# Reading a nanobody interface on a Fusobacterium DUF386 protein

The target is a DUF386 domain-containing protein from Fusobacterium, possibly just one domain of it. The binder is a 122-residue nanobody, numbered sequentially along its chain rather than by an antibody scheme.

Target sequence: MIVGKLKDIGLYKGLSKNLDKAIDSILKEEYKKGNVGKNEIDGEKVFFNVQEIEATKDVEEALFETHKKYIDIQIVIDGVENYGVLLSDEGLEVAEPFNYENDFGLFKKSPETIFTLCPEDFIIFFTDEPHMPCLKVNEKKSIKKVVYKIEK

Starting nanobody: QVQLQESGGGLVQAGGSLRLSCAAAGRDFIELSMGWFRQAPGKEREFVGTMILRLGSTYYADSVKGRFIISRDNAKNTVYLQMNSLKPEDTAVYYCAAEVYDKDTYGRSEYWGQGTQVTVSS

Folding the sequences together gives this model.
Amino acid sequence: MIVGKLKDIGLYKGLSKNLDKAIDSILKEEYKKGNVGKNEIDGEKVFFNVQEIEATKDVEEALFETHKKYIDIQIVIDGVENYGVLLSDEGLEVAEPFNYENDFGLFKKSPETIFTLCPEDFIIFFTDEPHMPCLKVNEKKSIKKVVYKIEK
Amino acid sequence: QVQLQESGGGLVQAGGSLRLSCAAAGRDFIELSMGWFRQAPGKEREFVGTMILRLGSTYYADSVKGRFIISRDNAKNTVYLQMNSLKPEDTAVYYCAAEVYDKDTYGRSEYWGQGTQVTVSS
Repeated sequence: MIVGKLKDIGLYKGLSKNLDKAIDSILKEEYKKGNVGKNEIDGEKVFFNVQEIEATKDVEEALFETHKKYIDIQIVIDGVENYGVLLSDEGLEVAEPFNYENDFGLFKKSPETIFTLCPEDFIIFFTDEPHMPCLKVNEKKSIKKVVYKIEK
Repeated sequence: QVQLQESGGGLVQAGGSLRLSCAAAGRDFIELSMGWFRQAPGKEREFVGTMILRLGSTYYADSVKGRFIISRDNAKNTVYLQMNSLKPEDTAVYYCAAEVYDKDTYGRSEYWGQGTQVTVSS
């Protein structure tokens, strides 16, 4: 897990070819010009999703998710978003067994740490890292966000 | 990908009861989190309650706790909102909502019904 300012994301180049393509796309601000839905950078290897979320959630409504195929880079375009994170994946109550076709598993647990992300911030979740997105900051509100998907 | 159909709205007297239904299609029902929001005229949309279907766990807004009950019928792919001890301030359009992991976007997606009117007369 890496949290930082978008202006500094170039510091994390050199980890993989696919991650470098996503970082280069972010530095060019391509995510600001995308259409709602999927926007390809390199087919299924690197793409980003533009999402409009009508209502952010309370923690009690939310689930932790994990991925095994794709790394996530999460960016808020409009509004603010809280993210629940965990350092340990032990003792998680399985809500949805891992689905390899769709690349997700879901778990019920209270977050250990909550990060607040604003439009100038990013968070990277590597494969197998539990994360709980779309949490409200103070009240349930709409947000616009981007998720880069990077094939490991 | 998820189609939602609400029903059961109407006019009811204060202190009365009403049951809303929301049928879901297009995905495996157990994979959904389903719930209810409401919107009164001139107000912002307000969370009412939700259920994580695989777990059966529920969560309610404080304004409806103890009066509203979410239940389900897995065989009919349907979630219910039983509304008891209704008050005039419960008057709103009630929206069913579903949240699911969308394969095409590899992310969580929201789906909304068209809404059903509930009017509580004093």

The site spans strands, loops and a short helical stretch, mixing acidic side chains with lysines and hydrophobic residues. All structures here are models, and each verdict on binding is a prediction from the modeled interface, not a measurement.

Each mutant carries one replacement in the binder and is compared with the reference, the best design so far.

## The CDR3 loop

Q: What does Y106M do in the starting design?

A: The calculation has no clear preference. Tyrosine lies against target F47, Y70, N102, D103 and K149. Methionine keeps the first three and the backbone hydrogen bond to K149, so a flexible chain seems able to stand in for the ring. Binder R108 gains a backbone hydrogen bond to target Q51, while CDR2 loses contact with target A95 and K108.

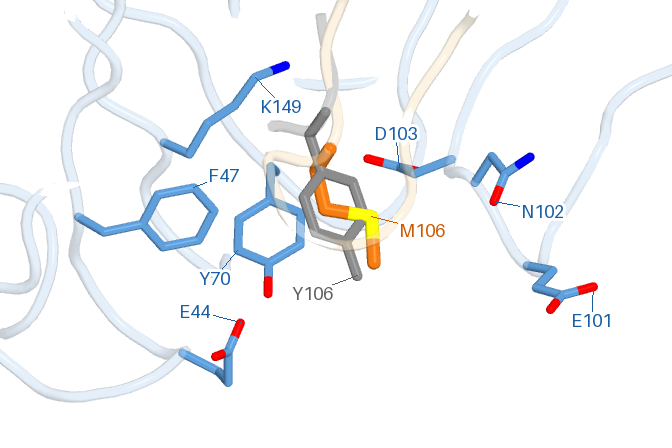
Y106M near target F47, Y70 and K149, with the old side chain gray, the new one orange and target residues blue. Here and below, any dashes link polar atoms that lie close in one sampled model; the text counts only contacts that most of the models share.

Q: How does D104M fare?

A: It is disfavored by the calculation. Both side chains only graze target K38, but elsewhere binder F37 loses target A55 and binder L55 loses target K108. Methionine may be a poor fit for an exposed position, though the local contacts do not explain the result.

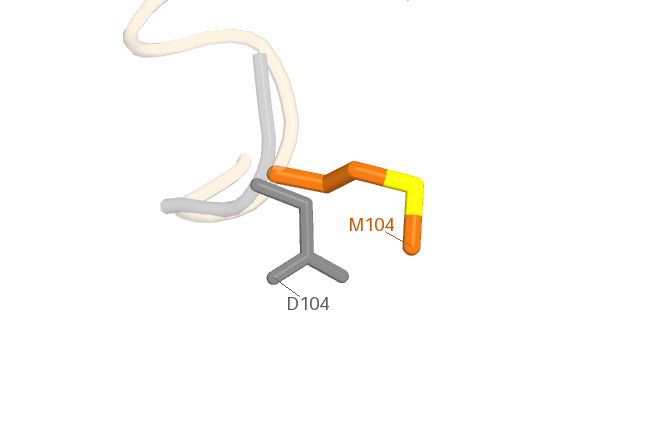
D104M, with no target residue close enough to be drawn.

Q: What if Y106G removes that side chain altogether?

A: The calculation disfavors it. The backbone hydrogen bond to target K149 survives, and binder Y101 gains a bond to the same lysine, but all of the tyrosine's packing disappears. This suggests that the space beside target Y70 and N102 needs filling.

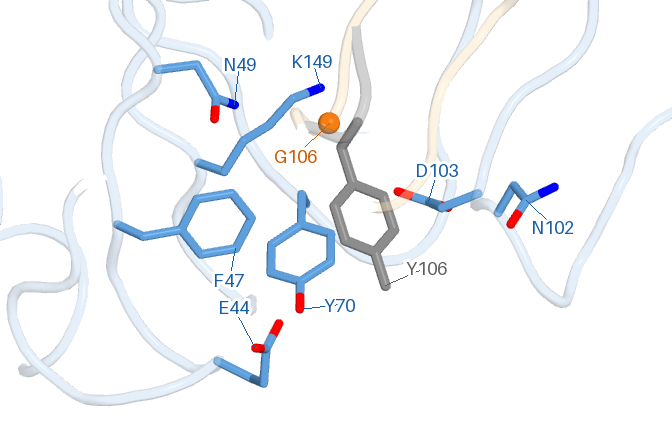
Y106G near target F47, Y70, N102 and K149.

Q: And lysine at the same position, Y106K?

A: This mutant is favored by the calculation and becomes the reference. Lysine retains the tyrosine's contacts with target F47, Y70, N102 and K149, gives up D103, and adds a hydrogen bond to the backbone of target E101. Its long carbon chain plausibly supplies the packing while its amine suits the acidic loop nearby. Binder R108 also gains contacts with target Q51 and P133, while binder E110 leaves target I53.

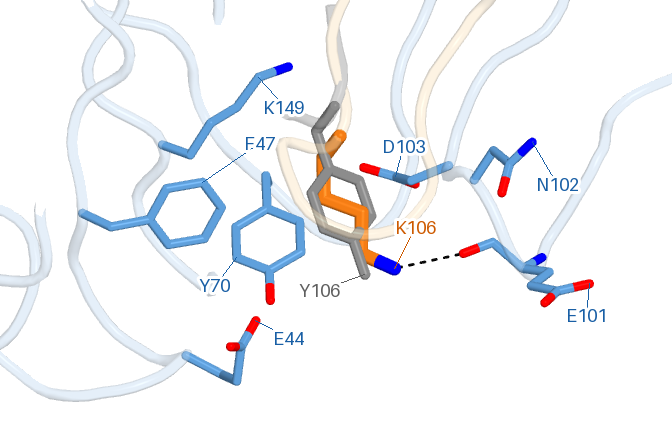
Y106K near target F47, Y70, E101, N102 and K149.

Q: With K106 in place, what comes of K103R?

A: It is strongly disfavored by the calculation. The lysine forms a salt bridge with target E101 and a backbone hydrogen bond to target N102. With arginine, the binder cannot be placed reliably. Since the charge is unchanged, the broader tip may be the difficulty, but no contacts are available to show this.

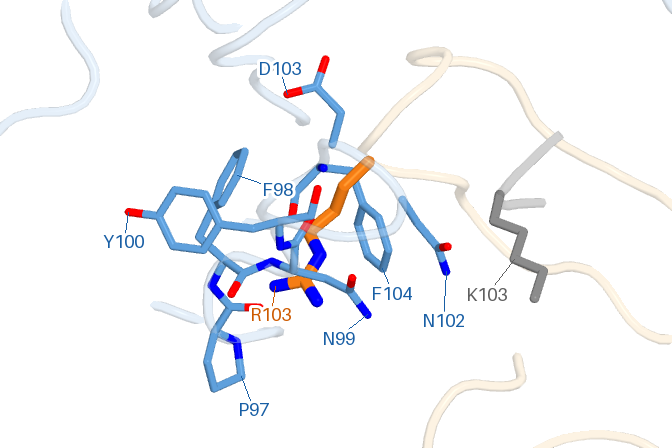
K103R laid onto the earlier design's pose, near target N99, Y100, N102 and D103.

Q: What is the effect of Y101F?

A: The calculation rates it about level, so tyrosine stays. Phenylalanine loses the hydrogen bond to target E65 but still rests against target E65, F104 and L106 and keeps the backbone bond to N102. The ring appears to matter more than the hydroxyl. Binder D104 also comes into range of target K38 for a salt bridge, and of the like-charged E44.

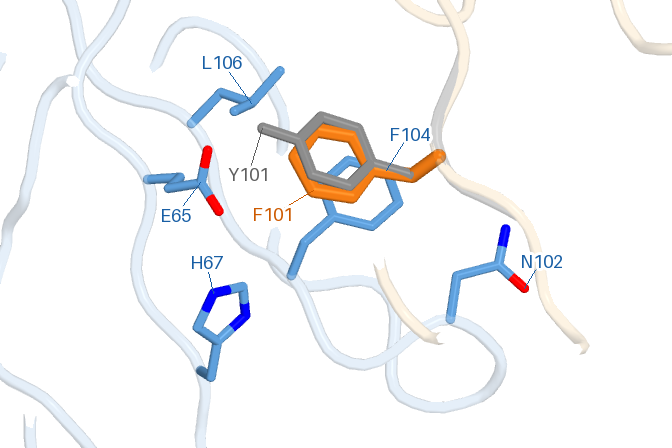
Y101F near target E65, H67, F104 and L106.

Q: Where does R108T leave the design?

A: Heavily disfavored by the calculation, with no dependable placement on the target. Although close to the positive target K57, the arginine forms a salt bridge with E65, touches P133 and bonds to Q51 through its backbone. Short, neutral threonine probably lacks the reach and charge to replace it.

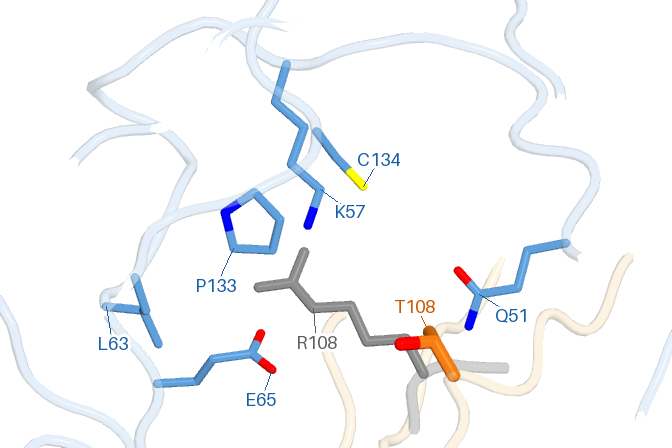
R108T laid onto the earlier design's pose, near target Q51, K57, E65 and P133.

Q: What happens when D104E lengthens the acid?

A: It is neither favored nor disfavored, and aspartate stays. Glutamate keeps the backbone hydrogen bond to target K38 and adds a salt bridge to it, but also approaches the negative target E44. The attraction and repulsion may cancel.

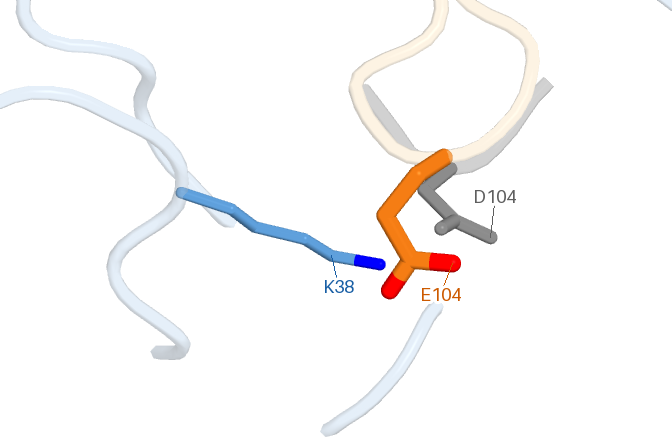
D104E beside target K38.

Q: How is D102S received?

A: The calculation disfavors it sharply. The aspartate only brushes target N102, yet the serine mutant yields no trustworthy complex. Interface contacts do not account for this; the aspartate may help hold CDR3 in shape.

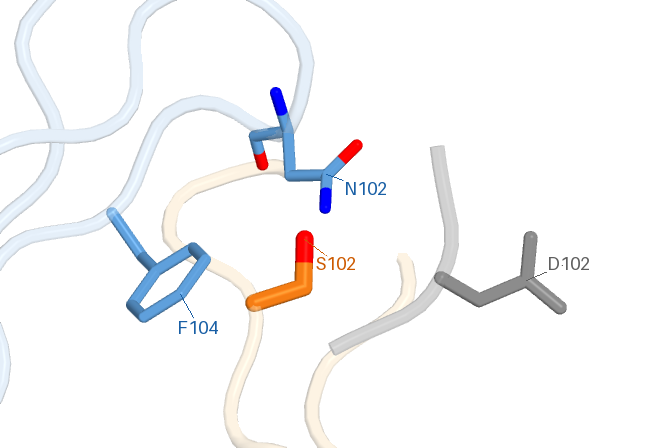
D102S laid onto the earlier design's pose, near target N102 and F104.

Q: What about an acid in place of the ring, Y101E?

A: It is disfavored by a wide margin, and its position on the target becomes uncertain. Tyrosine covers the hydrophobic target F104 and L106 and hydrogen-bonds to target E65. Glutamate would remove the ring and put a negative charge near that acid. Given that phenylalanine is tolerated, either change could be responsible.

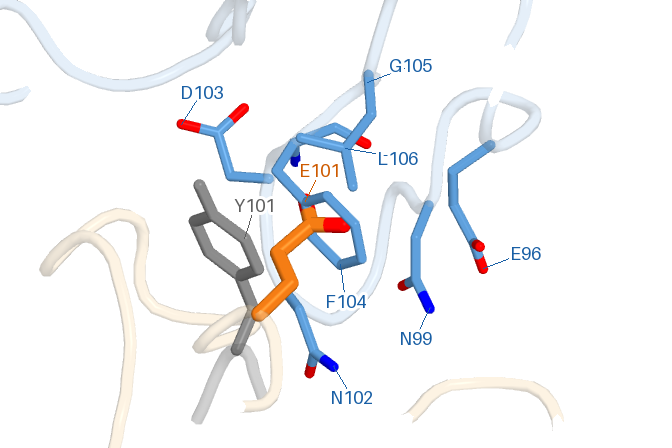
Y101E laid onto the earlier design's pose, near target E96, N102, F104 and L106.

## CDR2 and the helical stretch

Q: What follows from Y59D in CDR2?

A: The calculation strongly disfavors the mutant and finds no convincing binding mode. The tyrosine lies along target E60 and E61. Aspartate offers much less surface and would face these acids with a like charge, a likely source of repulsion.

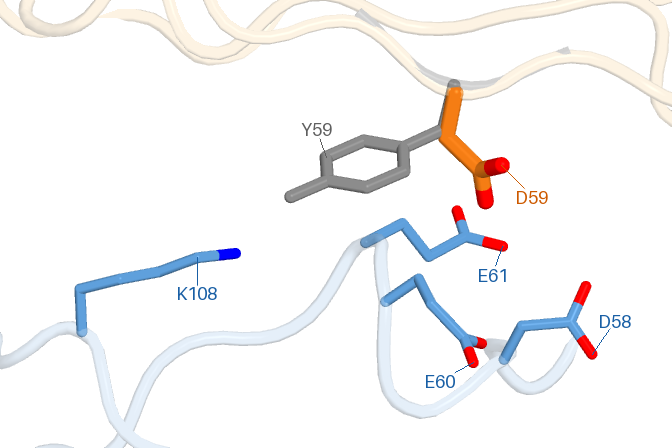
Y59D laid onto the earlier design's pose, near target D58, E60 and E61.

## CDR3 positions 104 and 106

Q: How does the neutral replacement D104S compare?

A: It comes out about even, leaving the reference unchanged. Serine makes the same backbone hydrogen bond to target K38 as aspartate. Taken with the glutamate and methionine mutants, this suggests that polarity suits the position and that charge is optional.

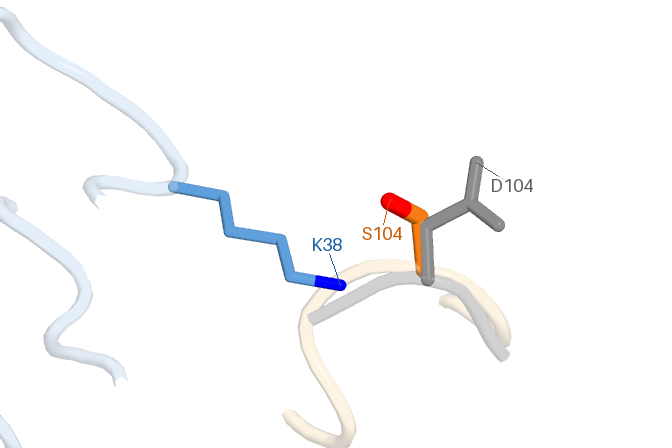
D104S beside target K38.

Q: What does a large ring do in K106W?

A: Tryptophan is disfavored by the calculation relative to lysine. It contacts target F47, N49, Y70 and K149, but loses N102 and the hydrogen bonds to E101 and K149. Binder K103 loses its salt bridge and binder D104 its backbone bond, despite new contacts from neighbors to target H67, N102 and Q51. The rigid bulk seems to shift the loop.

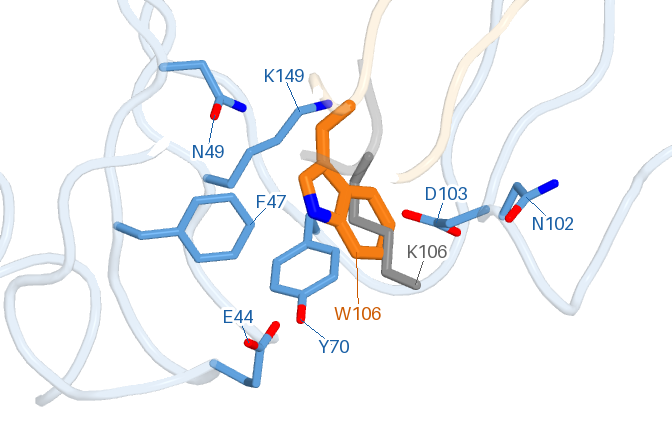
K106W near target F47, N49, Y70 and K149.

## CDR2 beside target L63

Q: What does swapping isomers with I52L do?

A: The calculation favors it, and this mutant, which also carries K106, becomes the reference. Isoleucine touches target L63, whereas leucine reaches E61 as well, perhaps because it branches farther from the backbone. Binder I30, L55 and K103 gain contacts with target F104, E93 and N102, respectively, and binder R108 eases away from the like-charged target K57. The K103 salt bridge and the contact of binder K106 with target F47 are lost, so the predicted gain may reflect a wider resettling.

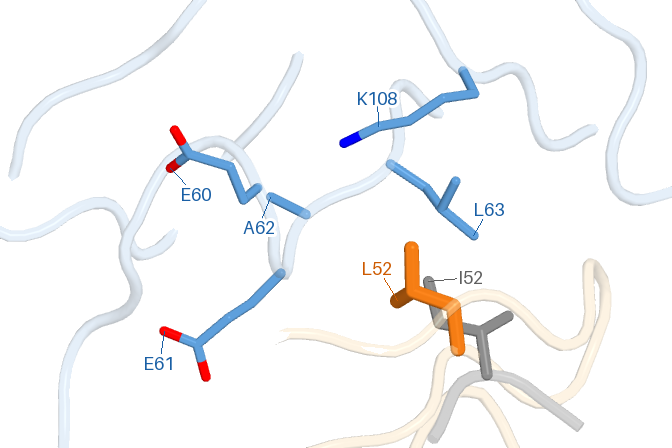
I52L near target E60, E61 and L63.

## CDR3 and the loop around target N102

Q: With L52 present, how does Y101F perform?

A: The calculation is again indifferent, and tyrosine is kept. Both rings lie against target F104, and phenylalanine also touches N102. The hydroxyl looks dispensable in this background too.

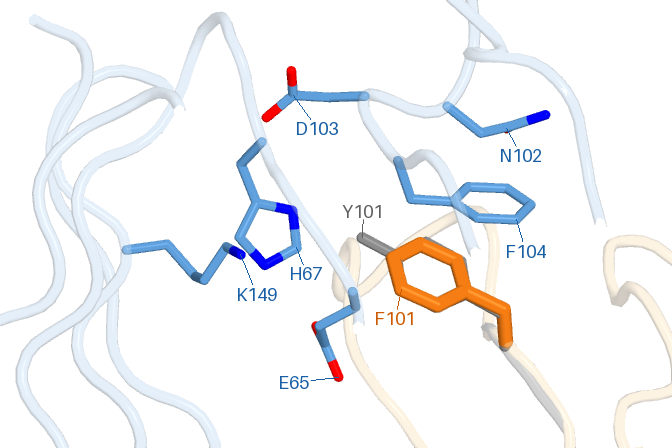
Y101F near target E65, H67, N102 and F104.

Q: And D102S in this background?

A: It is strongly disfavored once more, with no reliable model of the complex. Here the aspartate has no persistent contact with the target at all. A role within the binder's own loop remains plausible but unproven.

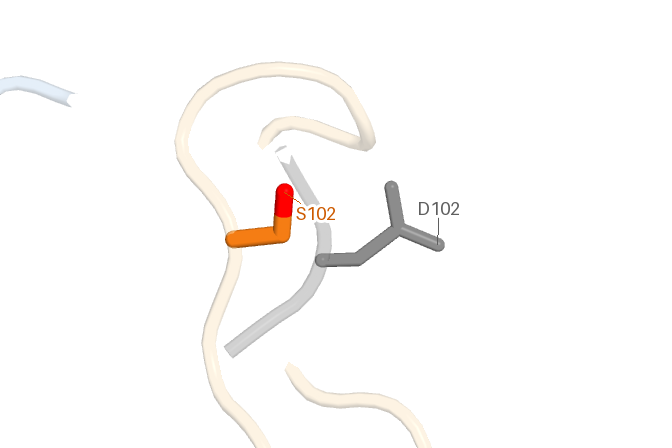
D102S laid onto the earlier design's pose, with no target residue close enough to be drawn.

Q: How does K103R behave alongside L52?

A: The calculation again disfavors it heavily and cannot settle on a placement. The lysine now rests against target N102 without a salt bridge, so losing that bridge cannot explain both results. Side-chain shape is a possible cause that the contacts leave unresolved.

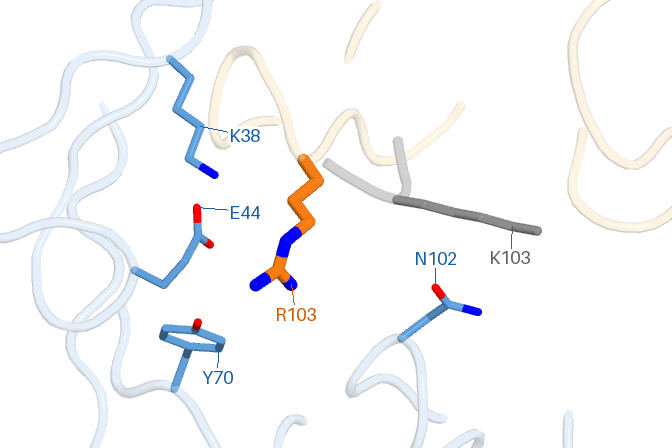
K103R laid onto the earlier design's pose, near target K38, E44, Y70 and N102.

## The whole interface

The best design is I52L+Y106K. The calculation favors it over the start by a large margin, and its interface is predicted with confidence.

Final nanobody: QVQLQESGGGLVQAGGSLRLSCAAAGRDFIELSMGWFRQAPGKEREFVGTMLLRLGSTYYADSVKGRFIISRDNAKNTVYLQMNSLKPEDTAVYYCAAEVYDKDTKGRSEYWGQGTQVTVSS

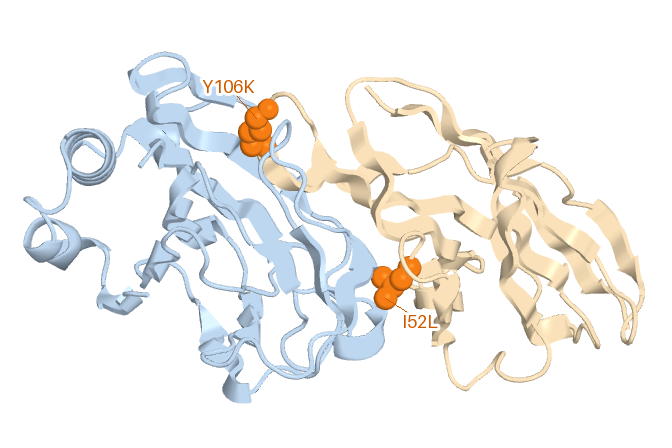
The final complex, with the target pale blue, the binder pale orange and the side chains of I52L+Y106K as orange spheres.

In CDR3, the predictions favor a long, flexible side chain at binder position 106, preferably lysine, beside target Y70 and N102. They favor an aromatic ring at binder 101 against target F104, and binder R108 reaching target E65 and P133. Binder D102 and K103 are best kept, for reasons the contacts do not settle, while position 104 accepts each polar residue tried.

In CDR2, the predictions favor leucine at binder 52 against target E61 and L63, and tyrosine at 59 along target D58, E60 and E61. Other modeled support, not tested by replacement, includes salt bridges from binder R45, R54 and E99 to target E54, E96 and K57, respectively, and framework contacts around target A55.

The replacements to avoid, on these predictions, are acids in place of the binder's rings at 59 and 101, glycine or tryptophan at 106, methionine at 104, threonine at 108, and even the modest-looking D102S and K103R.